Researcher: How does a small helical binder grip a surface where oily side chains lie among charged ones? That is the problem posed by this site on a DNA repair protein from Bacteroidota.

The target sequence is: METLQIQNDLLNISEIKISYQPKFKASERPQISCSKQGYEIMKAYWNVDTIAFQEEFKILLLNRNNRLLGVYHVGTGGMSGVVVDAKLVFCAALKAAASSIMLFHNHPSGNLKPSTADIQITNRLVQIGKFMDMPILDHIIITPDDGYYSFADEGLI

The starting minibinder is: SSLMEAVRDYLKYLLARAMKLKDDDEELVEILVTVAINAVEGRIDGAIRIAESAEKNAKSEEAKEIIREAKDVLKEYRNS

Predicted complex (target, then binder):
């Protein structure tokens, strides 16, 4: 049982599905230089059927020129919120050959303010990202409404 | 600390080696990421135990050597 659990965890990299569902032309692959650009890309990508329904945690994977390499869906929340597995975040980044990461999650309620848990997971991922030389550039909270909260814009990153 | 920074740099070096293996050992990469996360969060004994278990089950001698080097740098850090 423990061996099977360990093996399943170790095989998660091969099951990581990094998607790029661009609403952009291939020749205009986005280069993200600020929080708003990241927000616009992820809001357009986000499933309209789930954004008001459940918490989801997703990441944008960027190269050294801040061009989008892919999107990875890290987790979906239950009744007590989304659980983020840091291993999956950084394995996805390695699989994509990413240089940096932007974090995203939604608040179905429309409340843009980060929770204490949001702040704690952000700080944890930032610390790991520094160690791994794959910095977390921002954490952006979105809602079903227009607008976003950016940890970087608010000085939390 | 400067000692943990040296561990970080060496683990990054080992990750780069793992990514270059001809047969692209995904299990090895995941092991090294897990070891690094435990190390950065101060769970050095846990990181060593993960490396020890992985060394025993490694697919190739190259993977085993990389894991052993990760284990050894962490043991040296613990003893310093």
């Amino acid at each position: 049982m423990e061996t099977l659990q360990i093996q399943n965890d170790l095989l998660n990299i091969s099951e990581i599905k990094i998607s790029y569902q661009p609403k952009f032309k291939a020749s205009e692959r986005p280069q993200i230089s600020c929080s708003k650009q990241g927000y616009e890309i992820m809001k357009a990508y986000w499933n309209v059927d789930t954004i008001a329904f459940q918490e989801e945690f997703k990441i944008l994977l960027l190269n050294r020129n801040n061009r989008l390499l892919g999107v990875y869906h890290v987790g979906t929340g239950g009744m007590s919120g989304v659980v983020v597995d840091a291993k999956l975040v950084f394995c996805a980044a390695l699989k994509a050959a990413a240089s940096s990461i932007m974090l995203f999650h939604n608040h179905p309620s429309g409340n843009l303010k980060p929770s204490t848990a949001d702040i704690q997971i952000t700080n944890r991922l930032v610390q790991i990202g520094k160690f791994m030389d794959m910095p977390i550039l921002d954490h952006i909270i979105i809602t079903p409404d227009d607008g976003y909260y950016s940890f970087a814009d608010e000085g939390l990153i | 600390s400067s000692l943990m920074e040296a561990v970080r740099d060496y683990l990054k070096y080992l990750l780069a080696r793992a990514m270059k293996l001809k047969d692209d050992d995904e299990e090895l990469v995941e092991i090294l990421v897990t070891v690094a996360i435990n190390a950065v969060e101060g769970r050095i004994d846990g990181a060593i135990r993960i490396a020890e278990s992985a060394e025993k089950n490694a697919k190739s001698e190259e993977a085993k050597e990389i894991i052993r080097e990760a284990k050894d740098v962490l043991k040296e850090y613990r003893n310093s």

Modeller: It has to cover the oily groups without stranding charges away from water. The structures and outcomes here come from a structural model, so they are plausible predictions, untested by experiment. Each variant is compared with the reference, the best design so far.

Researcher: In the binder's first helix, Leu15 rests against the target's Met132. What does Leu15→Gly do?

Modeller: It is predicted to weaken binding greatly. Glycine makes no lasting contact, although binder Val29 and Val33 pick up target Leu94 and Phe90. Losing both a hydrophobic side chain and helix stability probably outweighs those gains.

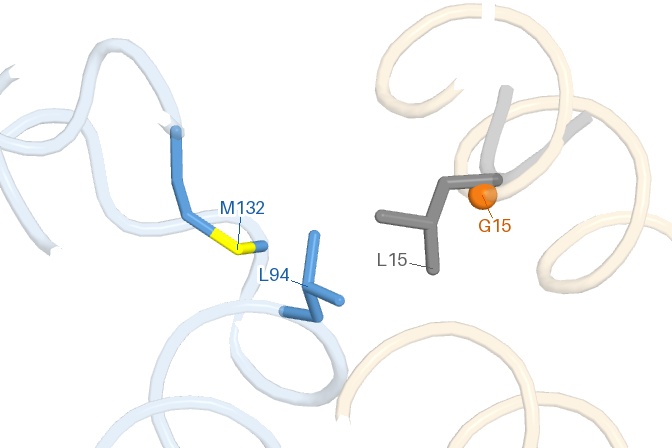
Leu15→Gly near target Leu94 and Met132, with the old side chain gray, the new residue orange and the target's residues blue. Throughout, dashed lines are the polar contacts of just the one model drawn; the text goes by what most predictions agree on, which may be fewer bonds.

Researcher: Binder Arg8 lies on the target's Phe131, while Ile37, in the second helix, meets target Ala86, Lys87 and Ile128. What about Arg8→His with Ile37→Tyr?

Modeller: The pair is computed to be highly unfavorable, and the binder has no reliable placement. Tyrosine may be too bulky there, but either replacement could be responsible.

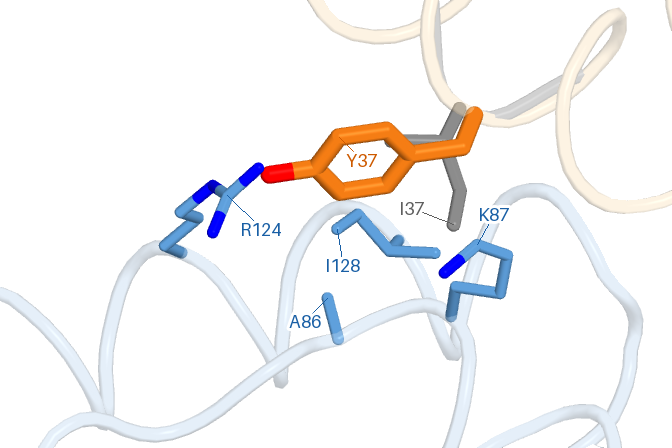
Ile37→Tyr, overlaid on the reference pose, with target Ala86, Lys87, Arg124 and Ile128.

Researcher: Binder Met19 only grazes the target's Leu94. How does Met19→Arg fare?

Modeller: It comes out behind in the prediction. Arginine and binder Val29 both settle against Leu94, but binder Met4 leaves target Phe131. A charge may be poorly suited to this oily spot.

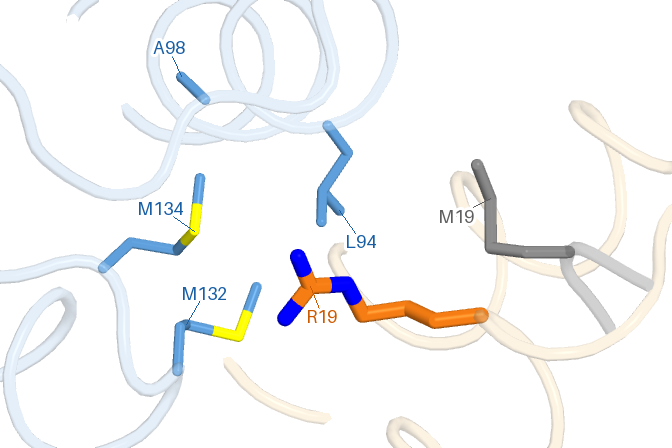
Met19→Arg with target Leu94, Ala98, Met132 and Met134.

Researcher: And Thr34→Asp, where the binder's threonine brushes target Lys87?

Modeller: That is predicted to boost binding, so Asp34 enters the reference. It sits more closely against Lys87. Opposite charges plausibly help, though no salt bridge appears.

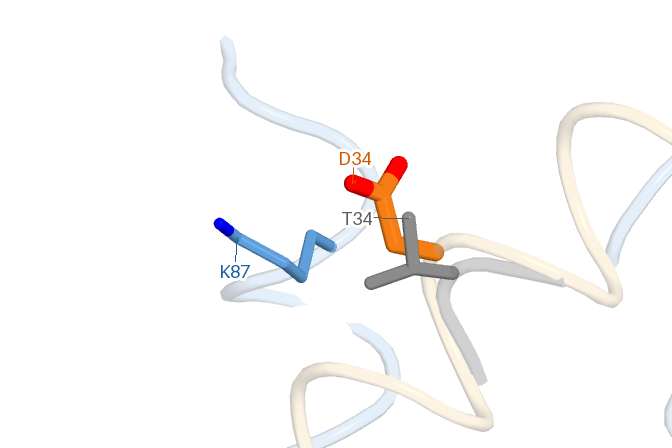
Thr34→Asp beside target Lys87.

Researcher: Binder Glu41 lies along target Arg124 and forms a salt bridge with it. Suppose Glu41→Asp accompanies Arg8→Leu, at the Phe131 contact.

Modeller: Together they are predicted to diminish binding. Leu8 still meets Phe131, as binder Lys12 now does. Asp41 keeps the salt bridge but loses the packing, perhaps because it is shorter. The two effects cannot be separated.

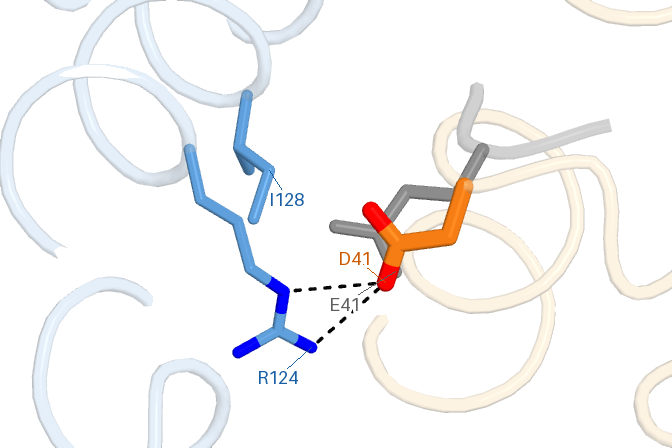
Glu41→Asp with target Arg124 and Ile128.

Researcher: Binder Val29 lightly touches target Cys91 and Leu94, and Arg43, in a loop, sits near the like charge of target Arg124. What of Val29→Gln with Arg43→Tyr?

Modeller: This variant falls far behind in the prediction. Gln29 just reaches target Lys95, and Tyr43 finds no stable partner. Any relief from repulsion seems to be outweighed, possibly by placing a polar group near an oily patch.

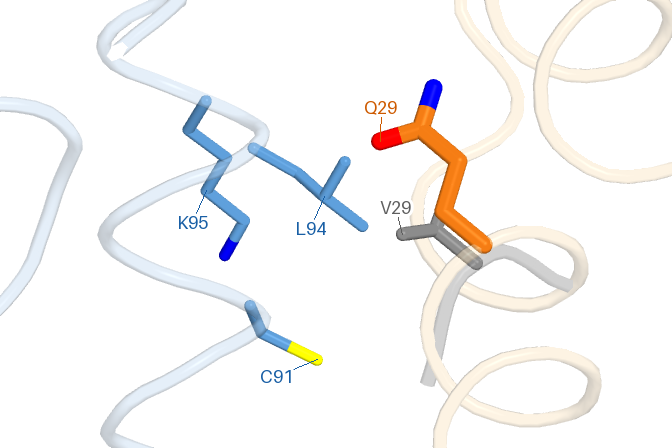
Val29→Gln with target Cys91, Leu94 and Lys95.

Researcher: In this reference, Met19 leans on target Leu94 and Glu41 still pairs with target Arg124. What happens with Met19→Asn and Glu41→Gln?

Modeller: Binding is predicted to weaken sharply. Asn19 stays against Leu94 and hydrogen-bonds to its backbone, and binder Lys22 bonds to the backbone of target Lys95. Neutral Gln41, however, hardly reaches Arg124. The new hydrogen bonds may not repay the lost salt bridge.

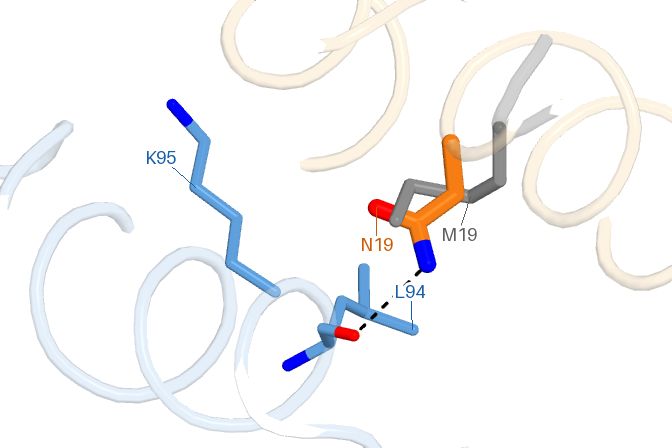
Met19→Asn with target Leu94 and Lys95.

Researcher: Binder Lys12 makes a salt bridge with target Asp133, and Glu26 both lies against and pairs with target Lys95. How about Lys12→Leu with Glu26→Asp?

Modeller: The combination is predicted to be beneficial, and both replacements are carried forward. Leu12 covers target Met132, Asp26 meets target Ile13, and binder Arg8 gains a hydrogen bond to the backbone of Phe131. Exposed salt bridges can be worth less than hydrophobic burial, which may explain the result, though neither replacement can take sole credit.

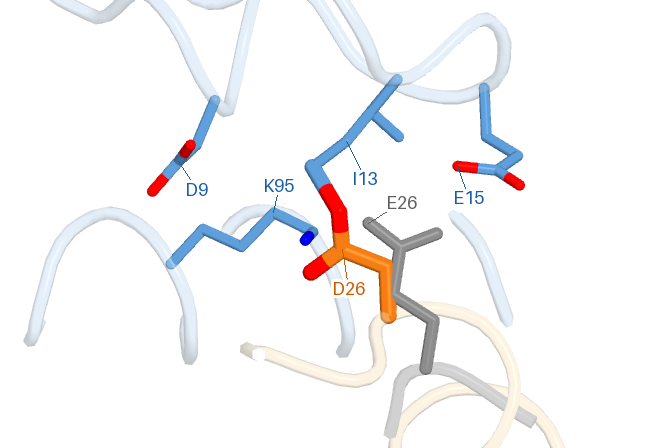
Glu26→Asp with target Asp9, Ile13, Glu15 and Lys95.

Researcher: So Arg8 now holds target Phe131 by ring and backbone, while binder Val40 nestles among target Gln127, Ile128 and Phe131. What do Arg8→Asn and Val40→Thr do?

Modeller: They are predicted to be severely deleterious, leaving no trustworthy bound arrangement. Threonine resembles valine in shape but brings a hydroxyl into greasy surroundings, and asparagine lacks arginine's reach. Either could matter.

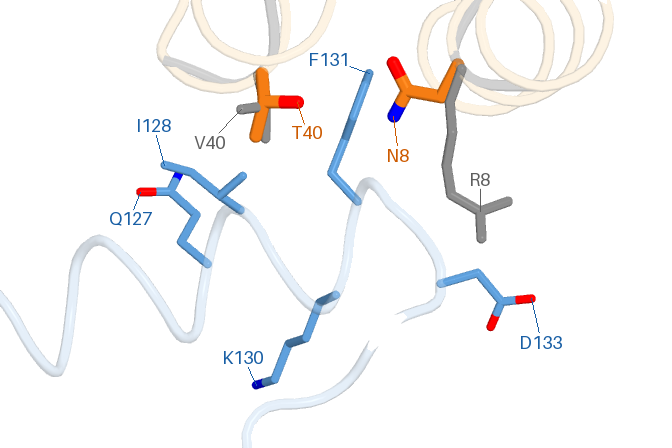
Val40→Thr and Arg8→Asn, overlaid on the reference pose, with target Gln127, Ile128, Lys130, Phe131 and Asp133.

Researcher: Binder Leu28 has no regular target partner, and Glu30 lies across target Lys87 and Cys91. What about Leu28→Ala with Glu30→Ser?

Modeller: The prediction puts that pair well behind. Ser30 only skims those residues, and the binder moves, losing contacts from Met4, Leu15 and Asp26 to target Phe131, Leu94 and Ile13, respectively. Leu28 may support the binder's own fold, or serine may loosen the helix.

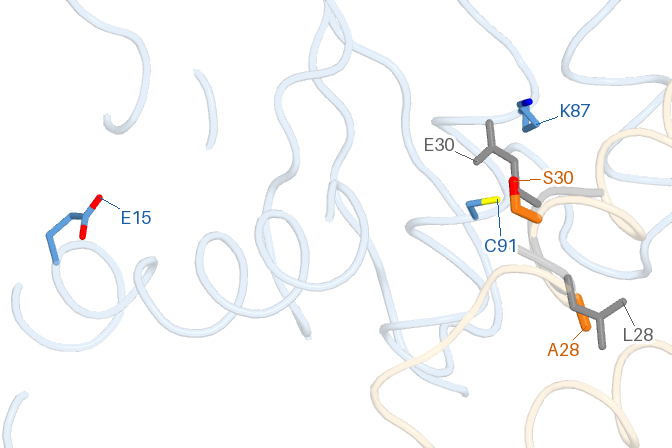
Glu30→Ser and Leu28→Ala with target Glu15, Lys87 and Cys91.

Researcher: Take Arg8→Gln with Asp26→Glu, where the old residues touch target Phe131 and Ile13, respectively.

Modeller: That is computed to be strongly unfavorable. Gln8 preserves both the packing and the backbone hydrogen bond, while Glu26 has no persistent contact. The contacts do not explain so large a drop.

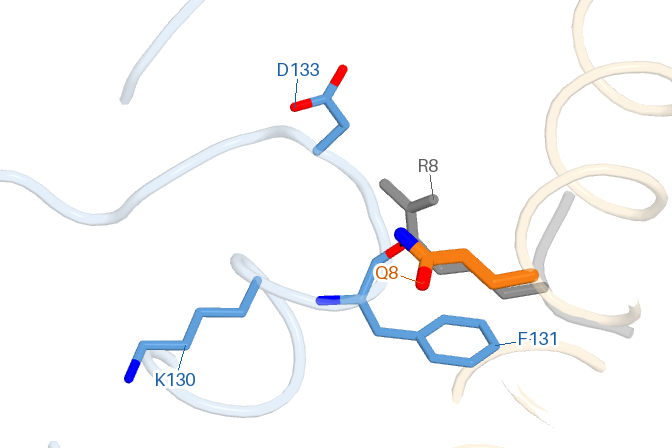
Arg8→Gln with target Lys130, Phe131 and Asp133.

Researcher: What does Arg8→Val do alone at that twofold contact with Phe131?

Modeller: It is predicted to diminish binding. Valine touches Phe131, but its side chain cannot hydrogen-bond. The binder repositions, and its Ala36 loses Phe131. Arginine itself is therefore preferred over valine, probably for its length and charged tip.

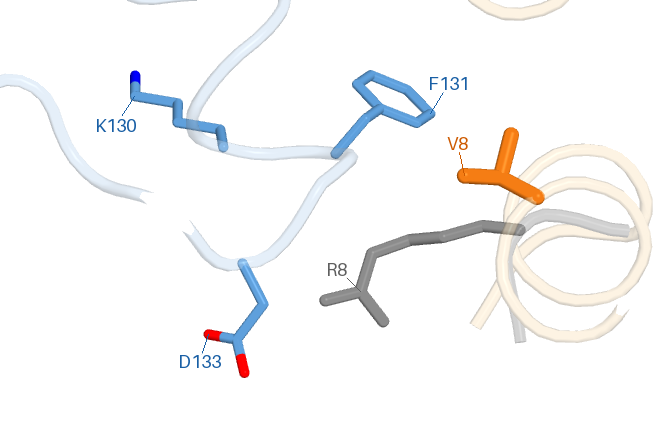
Arg8→Val with target Lys130, Phe131 and Asp133.

Researcher: Consider Val40→Met with Glu41→Trp. The valine meets target Gln127, Ile128 and Phe131, and the glutamate pairs with target Arg124.

Modeller: This variant is predicted to weaken binding markedly. Met40 keeps the same neighbors, and Trp41 lies against Arg124 and Gln127 without a salt bridge. Binder Val29 gains target Cys91, but Glu30 and Val33 lose it, and Asp26 leaves target Ile13. Extra bulk may disturb the seating of the whole helix.

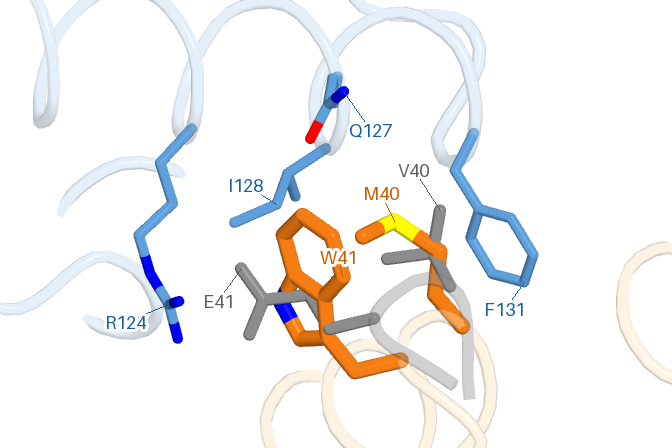
Val40→Met and Glu41→Trp with target Arg124, Gln127, Ile128 and Phe131.

Researcher: Binder Met4 and Arg8 both contact target Phe131. How do Met4→Gln and Arg8→His fare?

Modeller: They come out far behind in the prediction. Gln4 lets go of the target, and His8 stays against Phe131 without the hydrogen bond. Both losses plausibly loosen the hold on that residue.

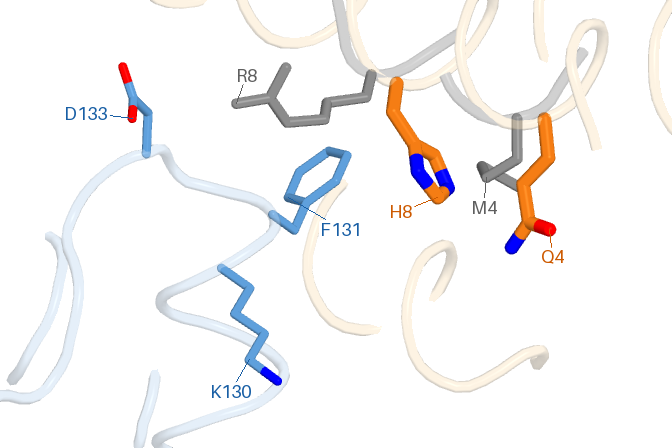
Arg8→His and Met4→Gln with target Lys130, Phe131 and Asp133.

Researcher: Binder Asp24, in a loop, makes no consistent target contact, while Ala36 sits against target Phe131. What about Asp24→Tyr with Ala36→Asn?

Modeller: The pair is predicted to be very deleterious, and the bound position becomes uncertain. A larger, polar side chain may crowd Phe131, although the loop replacement could also contribute.

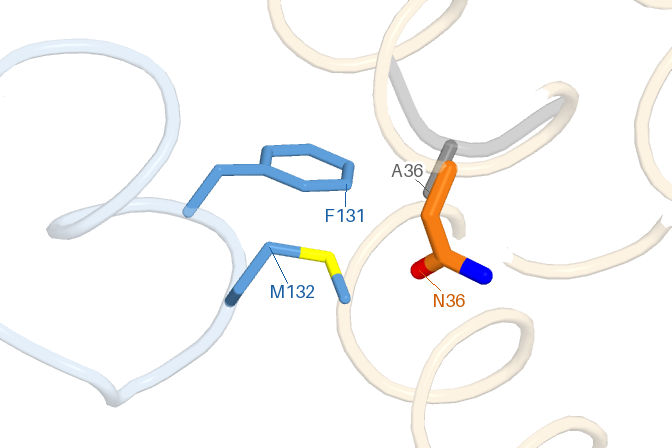
Ala36→Asn, overlaid on the reference pose, with target Phe131 and Met132.

Researcher: And Met19→Leu with Glu30→Ala? The methionine rests on target Leu94, the glutamate on target Lys87 and Cys91.

Modeller: They are predicted to strengthen binding, and both join the reference. Leu19 only brushes Leu94, Ala30 only brushes Cys91, and Asp26 loses target Ile13, so contacts do not account for the gain. Both new residues favor helices, and alanine, unlike the serine tried earlier, is nonpolar, but their contributions remain unresolved.

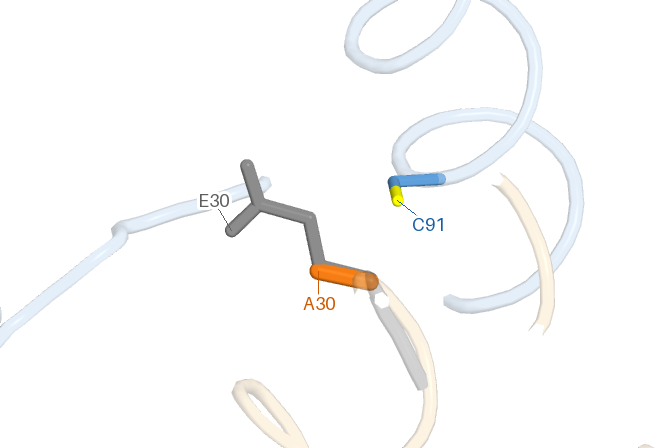
Glu30→Ala beside target Cys91, with the previous binder overlaid on the new pose.

Researcher: Which design is best overall?

Modeller: That latest one, carrying Lys12→Leu, Met19→Leu, Glu26→Asp, Glu30→Ala and Thr34→Asp. It comes out far ahead of the start in the prediction, with a confidently modelled interface in which Asp26 forms a salt bridge with target Lys95.

Its sequence is: SSLMEAVRDYLLYLLARALKLKDDDDELVAILVDVAINAVEGRIDGAIRIAESAEKNAKSEEAKEIIREAKDVLKEYRNS

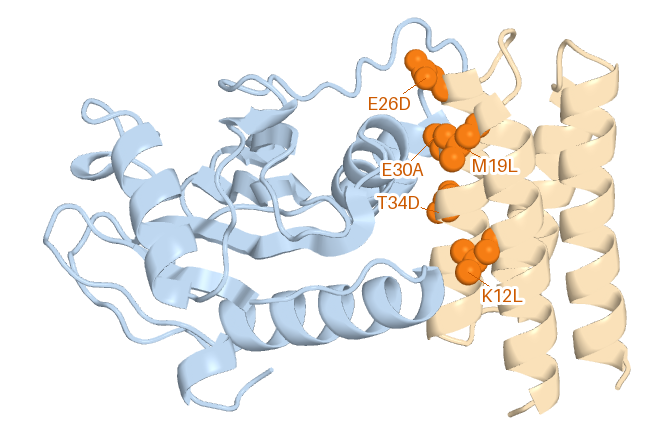
The final complex, with the target pale blue, the binder pale orange and side chains that differ from the start as orange spheres.

Researcher: What, then, does this target want from a binder?

Modeller: The predictions favor a hydrophobic center with acidic partners around it. Binder Met4, Leu11, Ala36 and Val40 surround target Phe131, with Arg8 reaching its backbone. Leu12 and Leu15 cover target Met132, while Val33 and Ile37 span target Ala86, Lys87, Cys91 and Ile128. Binder Asp26, Asp34 and Glu41 face target Lys95, Lys87 and Arg124, respectively. The best design also has leucine at 19 and alanine at 30.

The predictions disfavor glycine at binder position 15, arginine at 19 and valine at 8. More tentatively, since the evidence comes from paired replacements, they favor keeping Glu41 and avoiding polar side chains at 4, 29, 36 and 40, or extra bulk at 36, 37 and 40.